The starting design is a nanobody that sets all three of its CDR loops against the protein component of ribonuclease P from Micromonosporaceae. Its structures and the binding outcomes below are computer predictions, not measurements.

Target: MLAAGQRLRRREDFAATIRNGRRAGRGALVVHYMQSVEARTEPAPRAGFVVSKAVGNAVVRNVVKRRLRHLVRPRLADLPAGSVLVVRALPDAASQRYDILESDLDQALAAVQRPRNRGGRR

Starting nanobody: EVQLVESGGGLVQPGGSLRLSCTASGMIDIILNMGWYRQAPGNQRELAATIYDGAPPKYADSVKGRFTISRDKNTVYLQMNSLKPEDTAVYYCHLEKLTPPEETEDYWGQGTQVTVSS

In silico complex, binder last:
């Protein structure tokens, strides 16, 4: 699971990241990414997770959220200082294989970090 | 509190078209998706179409190729072409918003009747 300092907690950070961050959808995931203006004071990368209620009941949503936290944890260390990540699960995430979710996450993360090829076929 | 105002329903002949619209107002920070559900008499409410921020739209199989969903800010549209009697239903606008940090809330319109009949 993510450490307390790795969890995105503030409402403003979620909103800013989703509204103004870079965005990429792959499979059952949408990733939002931005560089925090507070990078000097909050250098460690942070992640938040949003699981749509259409994914399922609370038990199902918690399972999906737990799987996503597990996938994201090792990848946070590879993000630049001050990175803020929000991972959104769409309904198909509930029935998706773990290795497919992993591939989707990696592709989405690569897409949101590209300097100039955001809308290409990648 | 979020309020959803629908318009565009009505009576139409088979093969006809209608365009539904729904505008969200109130305290909305982040809309995660907006869409349309429908409920025919005697049936459970079912998804017709929804559009997610950052992902392709999703459609029920029964409407693919005939319905098109689009969104402009706080307004969602459903263009319904080649309408069939089986499309007769009350159509409900749906909005899911983020309630930080990680919770969401669903809002529903009051519904607009679509009737496809000779």
């Amino acid at each position: 699971m993510l450490a307390a300092g790795q969890r995105l907690r503030r409402r403003e950070d979620f909103a800013a990241t989703i509204r103004n961050g870079r965005r990429a959808g792959r499979g059952a995931l949408v990733v939002h990414y931005m560089q925090s203006v507070e990078a000097r004071t909050e250098p460690a990368p942070r992640a938040g997770f949003v699981v749509s209620k259409a994914v399922g009941n609370a038990v199902v949503r918690n399972v999906v959220k737990r799987r996503l936290r597990h996938l994201v944890r090792p990848r946070l260390a590879d993000l630049p200082a001050g990175s803020v990540l929000v991972v959104r699960a769409l309904p198909d995430a509930a029935s998706q294989r773990y290795d497919i979710l992993e591939s989707d996450l990696d592709q989405a993360l690569a897409a949101v970090q590209r300097p100039r090829n955001r809308g290409g076929r990648r | 509190e979020v309020q959803l105002v629908e318009s565009g329903g009505g009576l139409v002949q088979p093969g006809g078209s209608l365009r539904l619209s729904c505008t969200a107002s109130g305290m909305i920070d982040i809309i995660l998706n907006m869409g349309w559900y429908r409920q025919a008499p005697g049936n459970q409410r079912e998804l017709a179409a929804t559009i997610y921020d950052g992902a392709p739209p999703k459609y029920a199989d029964s409407v693919k190729g005939r319905f098109t969903i689009s969104r402009d800010k706080n307004t969602v549209y459903l263009q319904m072409n080649s309408l069939k009697p089986e499309d007769t239903a009350v159509y409900y606008c749906h909005l899911e918003k983020l309630t930080p940090p990680e919770e969401t809330e669903d809002y529903w319109g009051q519904g607009t009747q679509v009737t496809v009949s000779s």

Numbering runs sequentially along each chain, not by an antibody scheme. In CDR1, Asp29 and Ile30 lie along the target helix bearing Arg11, Ala15, Ile18 and Arg19, while Leu32 meets target Arg88 on a strand. In CDR2, Tyr52 rests against target Leu90 and Pro91, Asp53 pairs with Arg23, and Lys58 with Asp92. CDR3 covers target Phe14, with Glu102 reaching toward a basic cluster and Glu96 beside the target's Ser52 and Lys53.

Each variant is made from, and compared with, the best design so far, called the reference.

What happens to predicted affinity for the target when P100A+T104S is introduced into the binder?

Result: Predicted affinity rises. In CDR3, Pro100 leaned on target Arg11, which alanine only grazes, while Ser104 keeps threonine's backbone hydrogen bond to target Lys53. Binder Pro101 now meets Arg10 and Arg11, and binder Gly54 bonds backbone to backbone with Gly25, although Leu98 leaves target Val50. The smaller residues may let the loop settle differently, but neither can be credited alone. Both are carried forward.

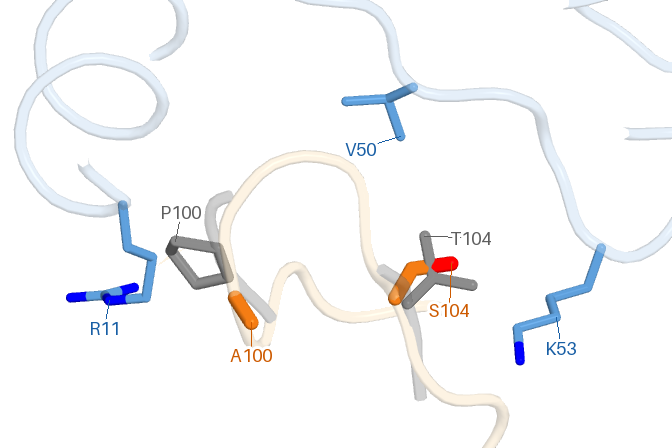
P100A+T104S near target Arg11, Val50 and Lys53, with old side chains gray, new ones orange and target residues blue. Only one of the repeated predictions is pictured each time, with dashes for its possible hydrogen bonds; the text goes by what most predictions agree on, which may be fewer bonds.

Could D53I+G54S give the binder a tighter predicted hold on the target?

Result: No, the model gives a looser hold. In CDR2, Ile53 keeps the backbone hydrogen bond to target Arg88 but gives up aspartate's salt bridge with Arg23. Ser54 hydrogen-bonds to that arginine instead and retains the backbone link to Gly25. These contacts do not show which edit is responsible, and both are dropped.

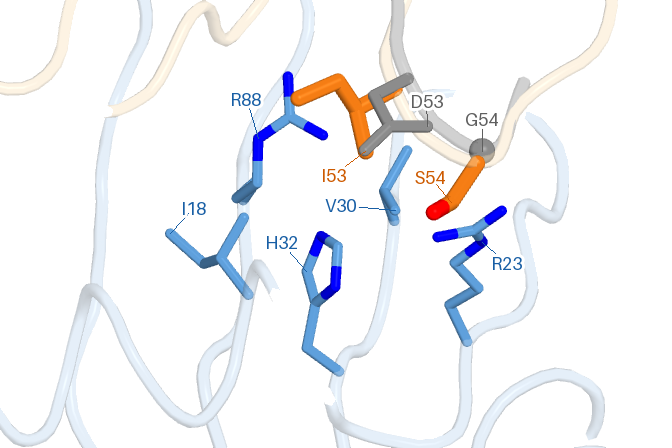
D53I+G54S with target Arg23, Val30, His32 and Arg88.

Is predicted binding impaired by D53T?

Result: Not at all; it is predicted to be enhanced. Threonine also gives up contact with target Arg23 and keeps the backbone bond to Arg88, so the salt bridge is dispensable. A small, neutral, polar side chain may sit more comfortably against these strands, though no new contact explains the gain. Thr53 joins the reference.

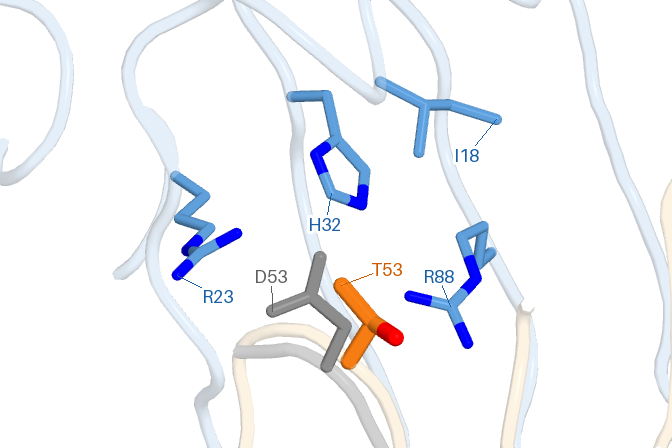
D53T with target Ile18, Arg23, His32 and Arg88.

How is the computed thermodynamic favourability of binding affected by G54D?

Result: It goes down. Asp54 forms a salt bridge with target Arg23 and touches His32, but glycine's backbone bond to Gly25 disappears. Since the variant containing Ser54 also did worse, this spot may favor glycine's compactness and backbone freedom. Gly54 stays.

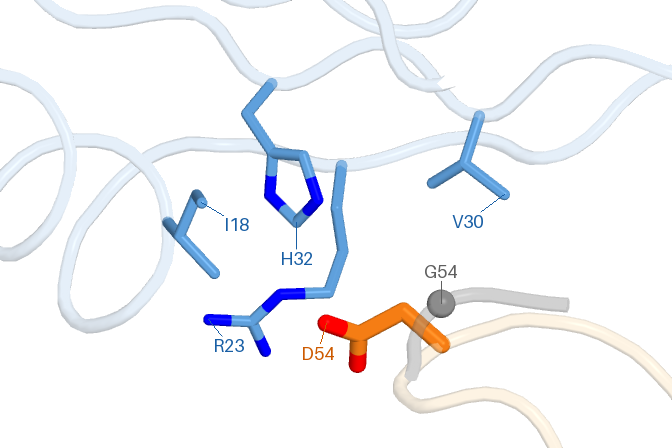
G54D with target Arg23, Val30 and His32.

How is the E102N variant predicted to fare against the target compared with the reference?

Result: It fares worse. Glu102 in CDR3 lies against target Phe14 and Phe49, hydrogen-bonds to the Phe49 backbone and forms salt bridges with Lys65 and Arg69. Asparagine retains only the Phe14 contact. It may occupy this site without making the polar interactions that would repay burying its amide. The edit is dropped.

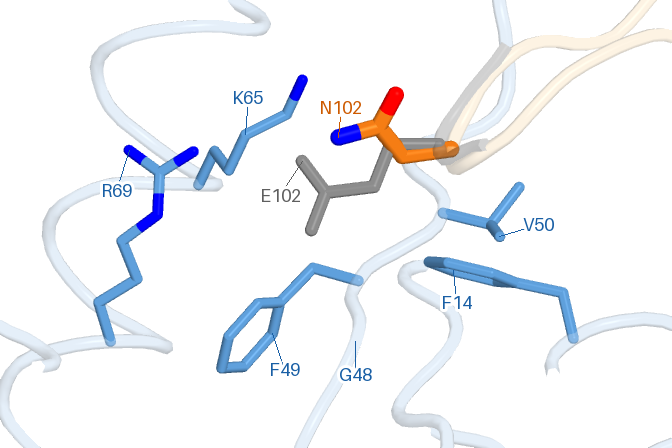
E102N with target Phe14, Phe49, Lys65 and Arg69.

Is the D106E variant predicted to bind the target more tightly than the reference does?

Result: Yes, more tightly. The CDR3 residue rests against target Lys53 both before and after. Glutamate's extra reach might place its charge better near the lysine, but no new salt bridge appears, and the contacts leave the gain unexplained. Glu106 is carried forward.

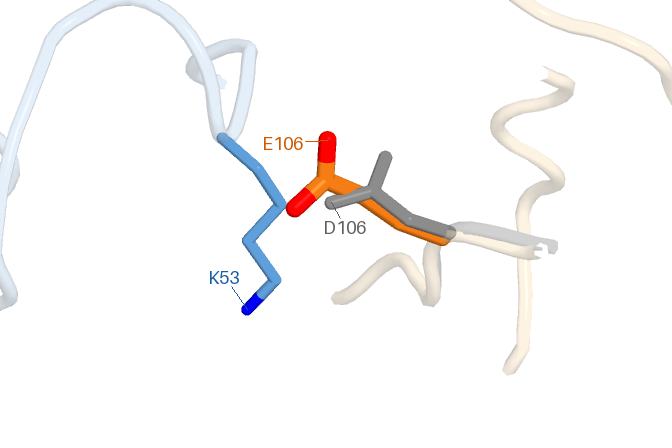
D106E beside target Lys53.

What does D29E do to predicted affinity?

Result: Affinity holds steady in the model. Glutamate keeps this CDR1 position's salt bridges with target Arg11 and Arg19, although both it and binder Leu98 lose close packing against Arg11. The flexible arginines seem to accommodate either length of acid. With nothing gained, Asp29 stays.

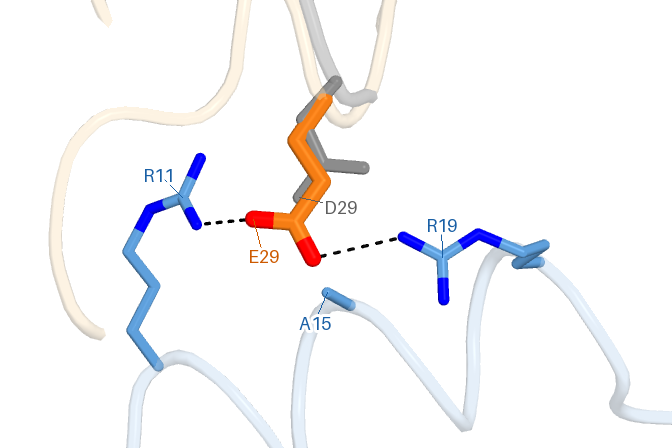
D29E with target Arg11, Ala15 and Arg19.

Could P101A tighten the binder's modelled hold on the target?

Result: No, the hold stays similar. Pro101 in CDR3 nestles against target Arg9, Arg10, Arg11 and Phe14, whereas alanine touches only Phe14. A small nonpolar group against that aromatic ring may supply most of what the position offers. The reference keeps proline.

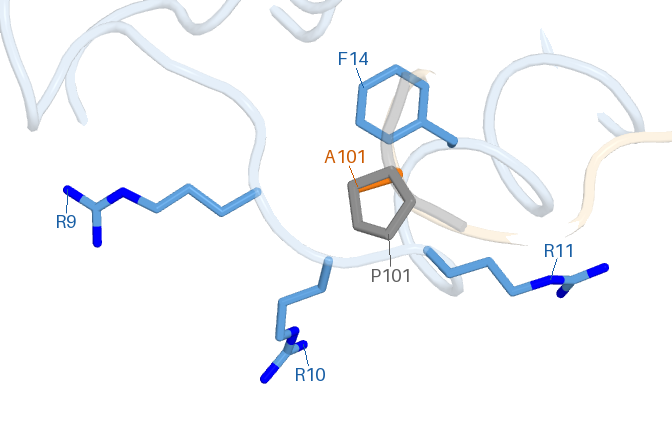
P101A with target Arg9, Arg10, Arg11 and Phe14.

Is binding expected to be impaired by P101D?

Result: Yes, severely impaired in the prediction. Despite the nearby arginines, aspartate finds no lasting contact, not even with target Phe14, and binder Leu98 loses its backbone hydrogen bond to Arg11. Proline and alanine both offer Phe14 a nonpolar surface; a carboxylate probably resists shedding water there and unsettles the loop. The edit is dropped.

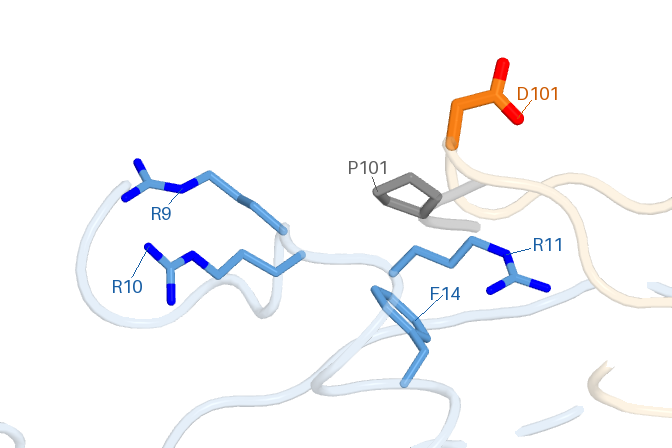
P101D with target Arg9, Arg10, Arg11 and Phe14.

How does E102F affect the computed favourability of binding?

Result: It goes down sharply. Phenylalanine still contacts target Phe14 and Phe49, and its backbone hydrogen-bonds to Lys65, but the salt bridges and the bond to Phe49 are gone. Binder Leu98 also loses its packing against Arg11 and Ala15, suggesting that the bulky ring displaces CDR3. Glu102 stays.

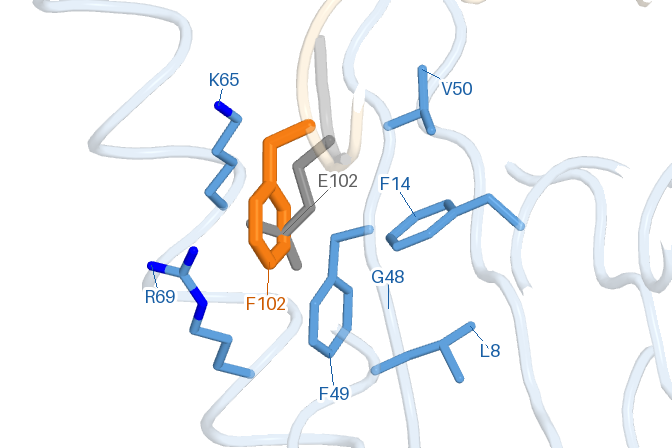
E102F with target Phe14, Phe49, Lys65 and Arg69.

How does the Y52I variant fare against the reference in the model?

Result: It fares about equally. Tyr52 in CDR2 spans target Leu90 and Pro91, while isoleucine reaches only Leu90. Hydrophobic contact with the leucine appears sufficient, with no evident need for an aromatic ring. The reference retains tyrosine.

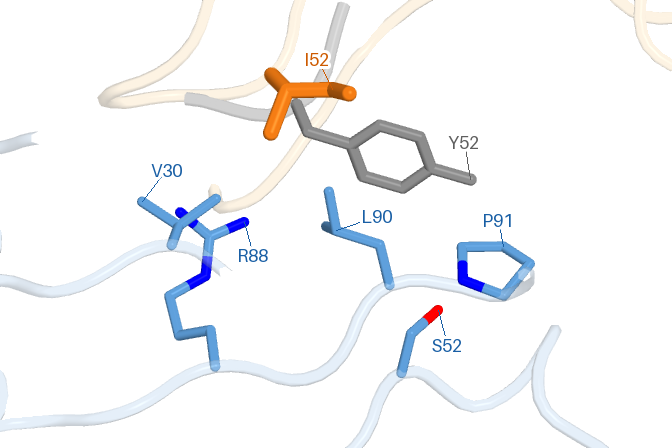
Y52I with target Leu90 and Pro91.

Is the E102R variant expected to bind more tightly than the reference?

Result: No, far less tightly. Of glutamate's contacts, arginine keeps only target Phe14, and it brings a positive charge close to Arg7. Binder Leu98 loses its packing against Arg11, and Ser104 its bond to Lys53. Repulsion and bulk at this basic site probably disturb much of CDR3. The edit is dropped.

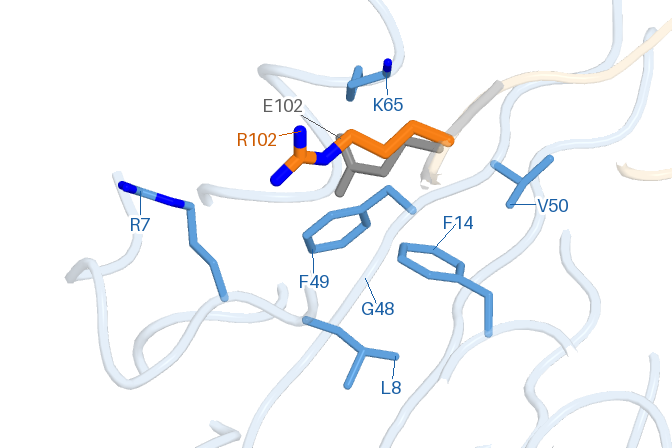
E102R with target Arg7, Phe14, Phe49 and Lys65.

What happens to modelled affinity when E96I is introduced?

Result: Modelled affinity falls. Glu96 in CDR3 hydrogen-bonds to target Ser52 and the Lys53 backbone. Isoleucine touches Ser52 and Ala54 but cannot make those bonds. Binder Ser104 shifts from Lys53 to Ser52, and Leu98 loses packing against Arg11 and Ala15, so the glutamate probably helps position the whole loop. Glu96 stays.

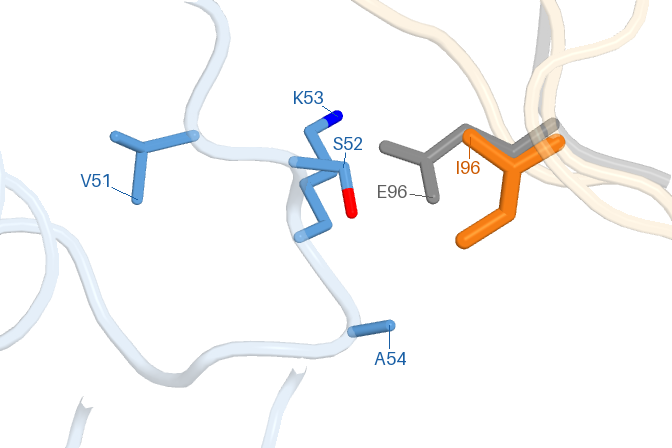
E96I with target Ser52, Lys53 and Ala54.

Could L32F give the binder a firmer predicted hold?

Result: No, the predicted hold stays similar. Phenylalanine keeps this CDR1 position's packing and backbone bond with target Arg88 and extends to Ile18 and Val50. Meanwhile, binder Lys97 comes near the like-charged Arg11, which might offset the added hydrophobic contact. Leu32 is retained.

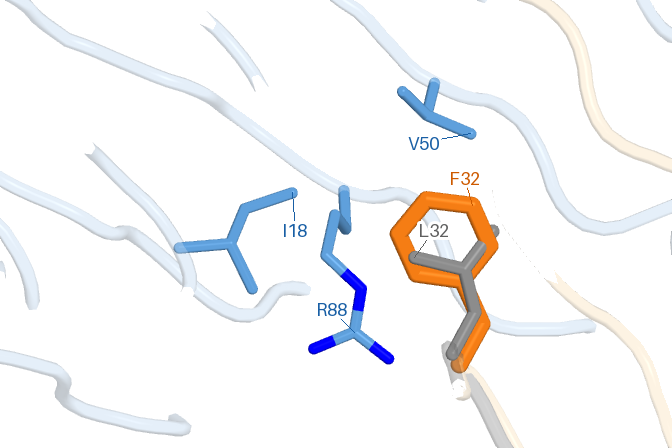
L32F with target Ile18, Val50 and Arg88.

Does I30Y impair predicted binding?

Result: Yes, it is greatly impaired. Ile30 in CDR1 fits against target Ala15, Ile18 and Arg19; tyrosine contacts Arg11 and Ala15 instead. The Asp29 salt bridge to target Arg11, Leu32's packing against Arg88 and Gly54's bond to Gly25 all vanish, while binder Thr53 and Ala55 pick up target Ile18 and Val30, respectively. The ring seems to fit the helix poorly, shifting both CDR1 and CDR2. The edit is dropped.

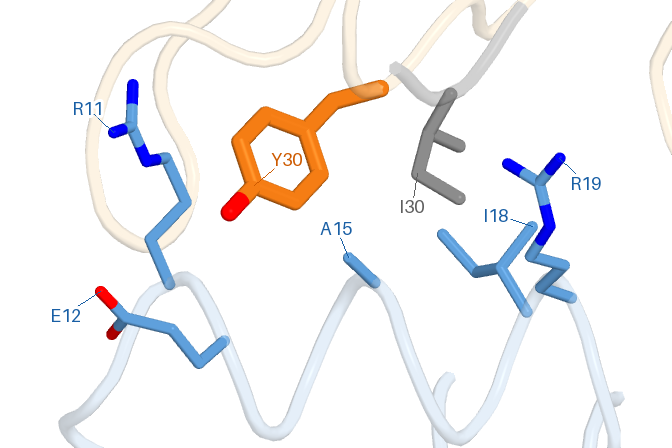
I30Y with target Arg11, Ala15, Ile18 and Arg19.

How is the predicted favourability of binding affected by I30L+L32Y?

Result: It goes down. Leu30 keeps target Ala15 and Ile18 but loses Arg19, while Tyr32 keeps the Arg88 interactions and adds Val50. Since phenylalanine was tolerated at binder position 32, the cost may lie in leucine's different branching or tyrosine's hydroxyl, but this variant cannot separate them. Neither edit is kept.

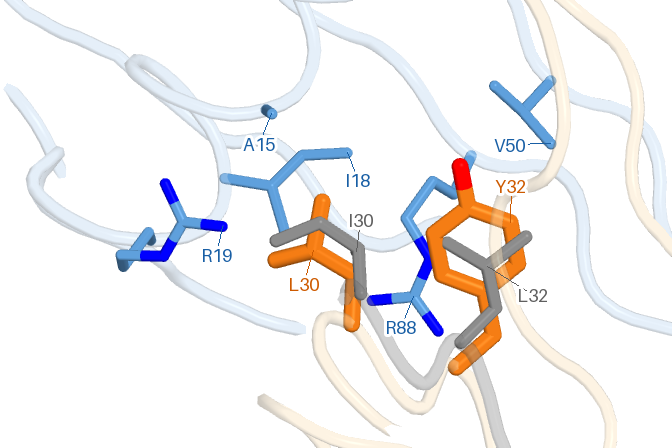
I30L+L32Y with target Ala15, Ile18, Arg19, Val50 and Arg88.

How is the S104D variant expected to fare beside the reference?

Result: It fares worse. Aspartate keeps serine's backbone bond to target Lys53 and adds packing, further hydrogen bonding and a salt bridge with it. However, binder Glu96 loses its packing against that lysine, and Leu98 against Arg11. With Glu96 and Glu106 already around Lys53, another acid may compete with them more than it helps. Ser104 stays.

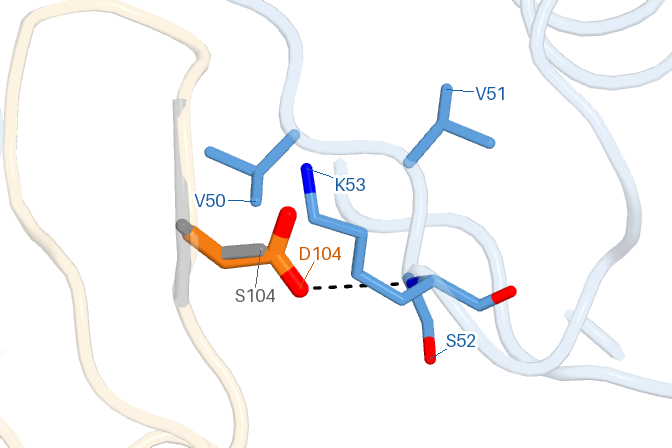
S104D with target Ser52 and Lys53.

Does the E102G variant bind more tightly than the reference in the model?

Result: No, about as tightly. Glycine forfeits the salt bridges and the bond to target Phe49, making only faint contact with Phe14, Phe49, Val50 and Lys65. The contacts do not explain this tolerance, but it suggests that asparagine, phenylalanine and arginine suffer from being unsuitable occupants, and not simply from lacking glutamate's bonds. Glycine may avoid that penalty and let the loop relax. The reference keeps Glu102.

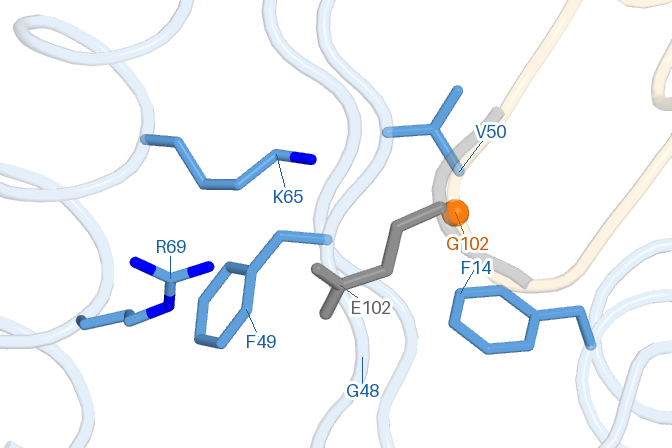
E102G with target Phe14, Phe49, Val50 and Lys65.

The best design overall carries D53T+P100A+T104S+D106E. It is predicted to bind far better than the start, with a confidently modelled interface.

Final nanobody: EVQLVESGGGLVQPGGSLRLSCTASGMIDIILNMGWYRQAPGNQRELAATIYTGAPPKYADSVKGRFTISRDKNTVYLQMNSLKPEDTAVYYCHLEKLTAPEESEEYWGQGTQVTVSS

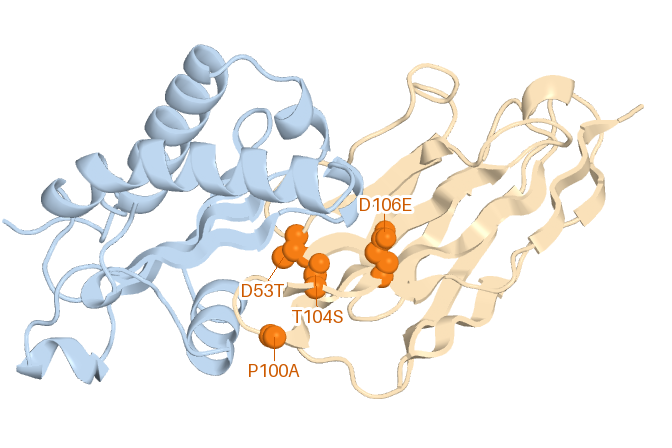
The final complex, with the target pale blue, the binder pale orange and side chains that differ from the start as orange spheres.

On this strongly basic target, the predictions favor good fit and preserved backbone hydrogen bonds over added salt bridges. In CDR1, they favor isoleucine at binder position 30 against the target's Ala15, Ile18 and Arg19, with either acid at 29 and leucine or phenylalanine at 32. In CDR2, they favor a hydrophobic side chain at 52 over target Leu90, threonine at 53 with its backbone bonded to Arg88, and glycine at 54 beside Gly25.

In CDR3, the predictions favor Glu96 bonded to target Ser52 and Lys53, Glu106 next to that lysine, and a small nonpolar residue at 101 against Phe14. Ala100 and Ser104 are favored as a pair. Position 102 suits glutamate, matched to target Lys65 and Arg69, or glycine, with no side chain to accommodate. Several weaker variants also loosen binder Leu98 from the Arg11 helix, so that contact appears worth protecting.

The predictions disfavor tyrosine at binder position 30, isoleucine at 96, and asparagine or especially bulky or positive residues at 102. They also disfavor aspartate at 54, 101 and 104, even though each lies next to a positive charge on the target.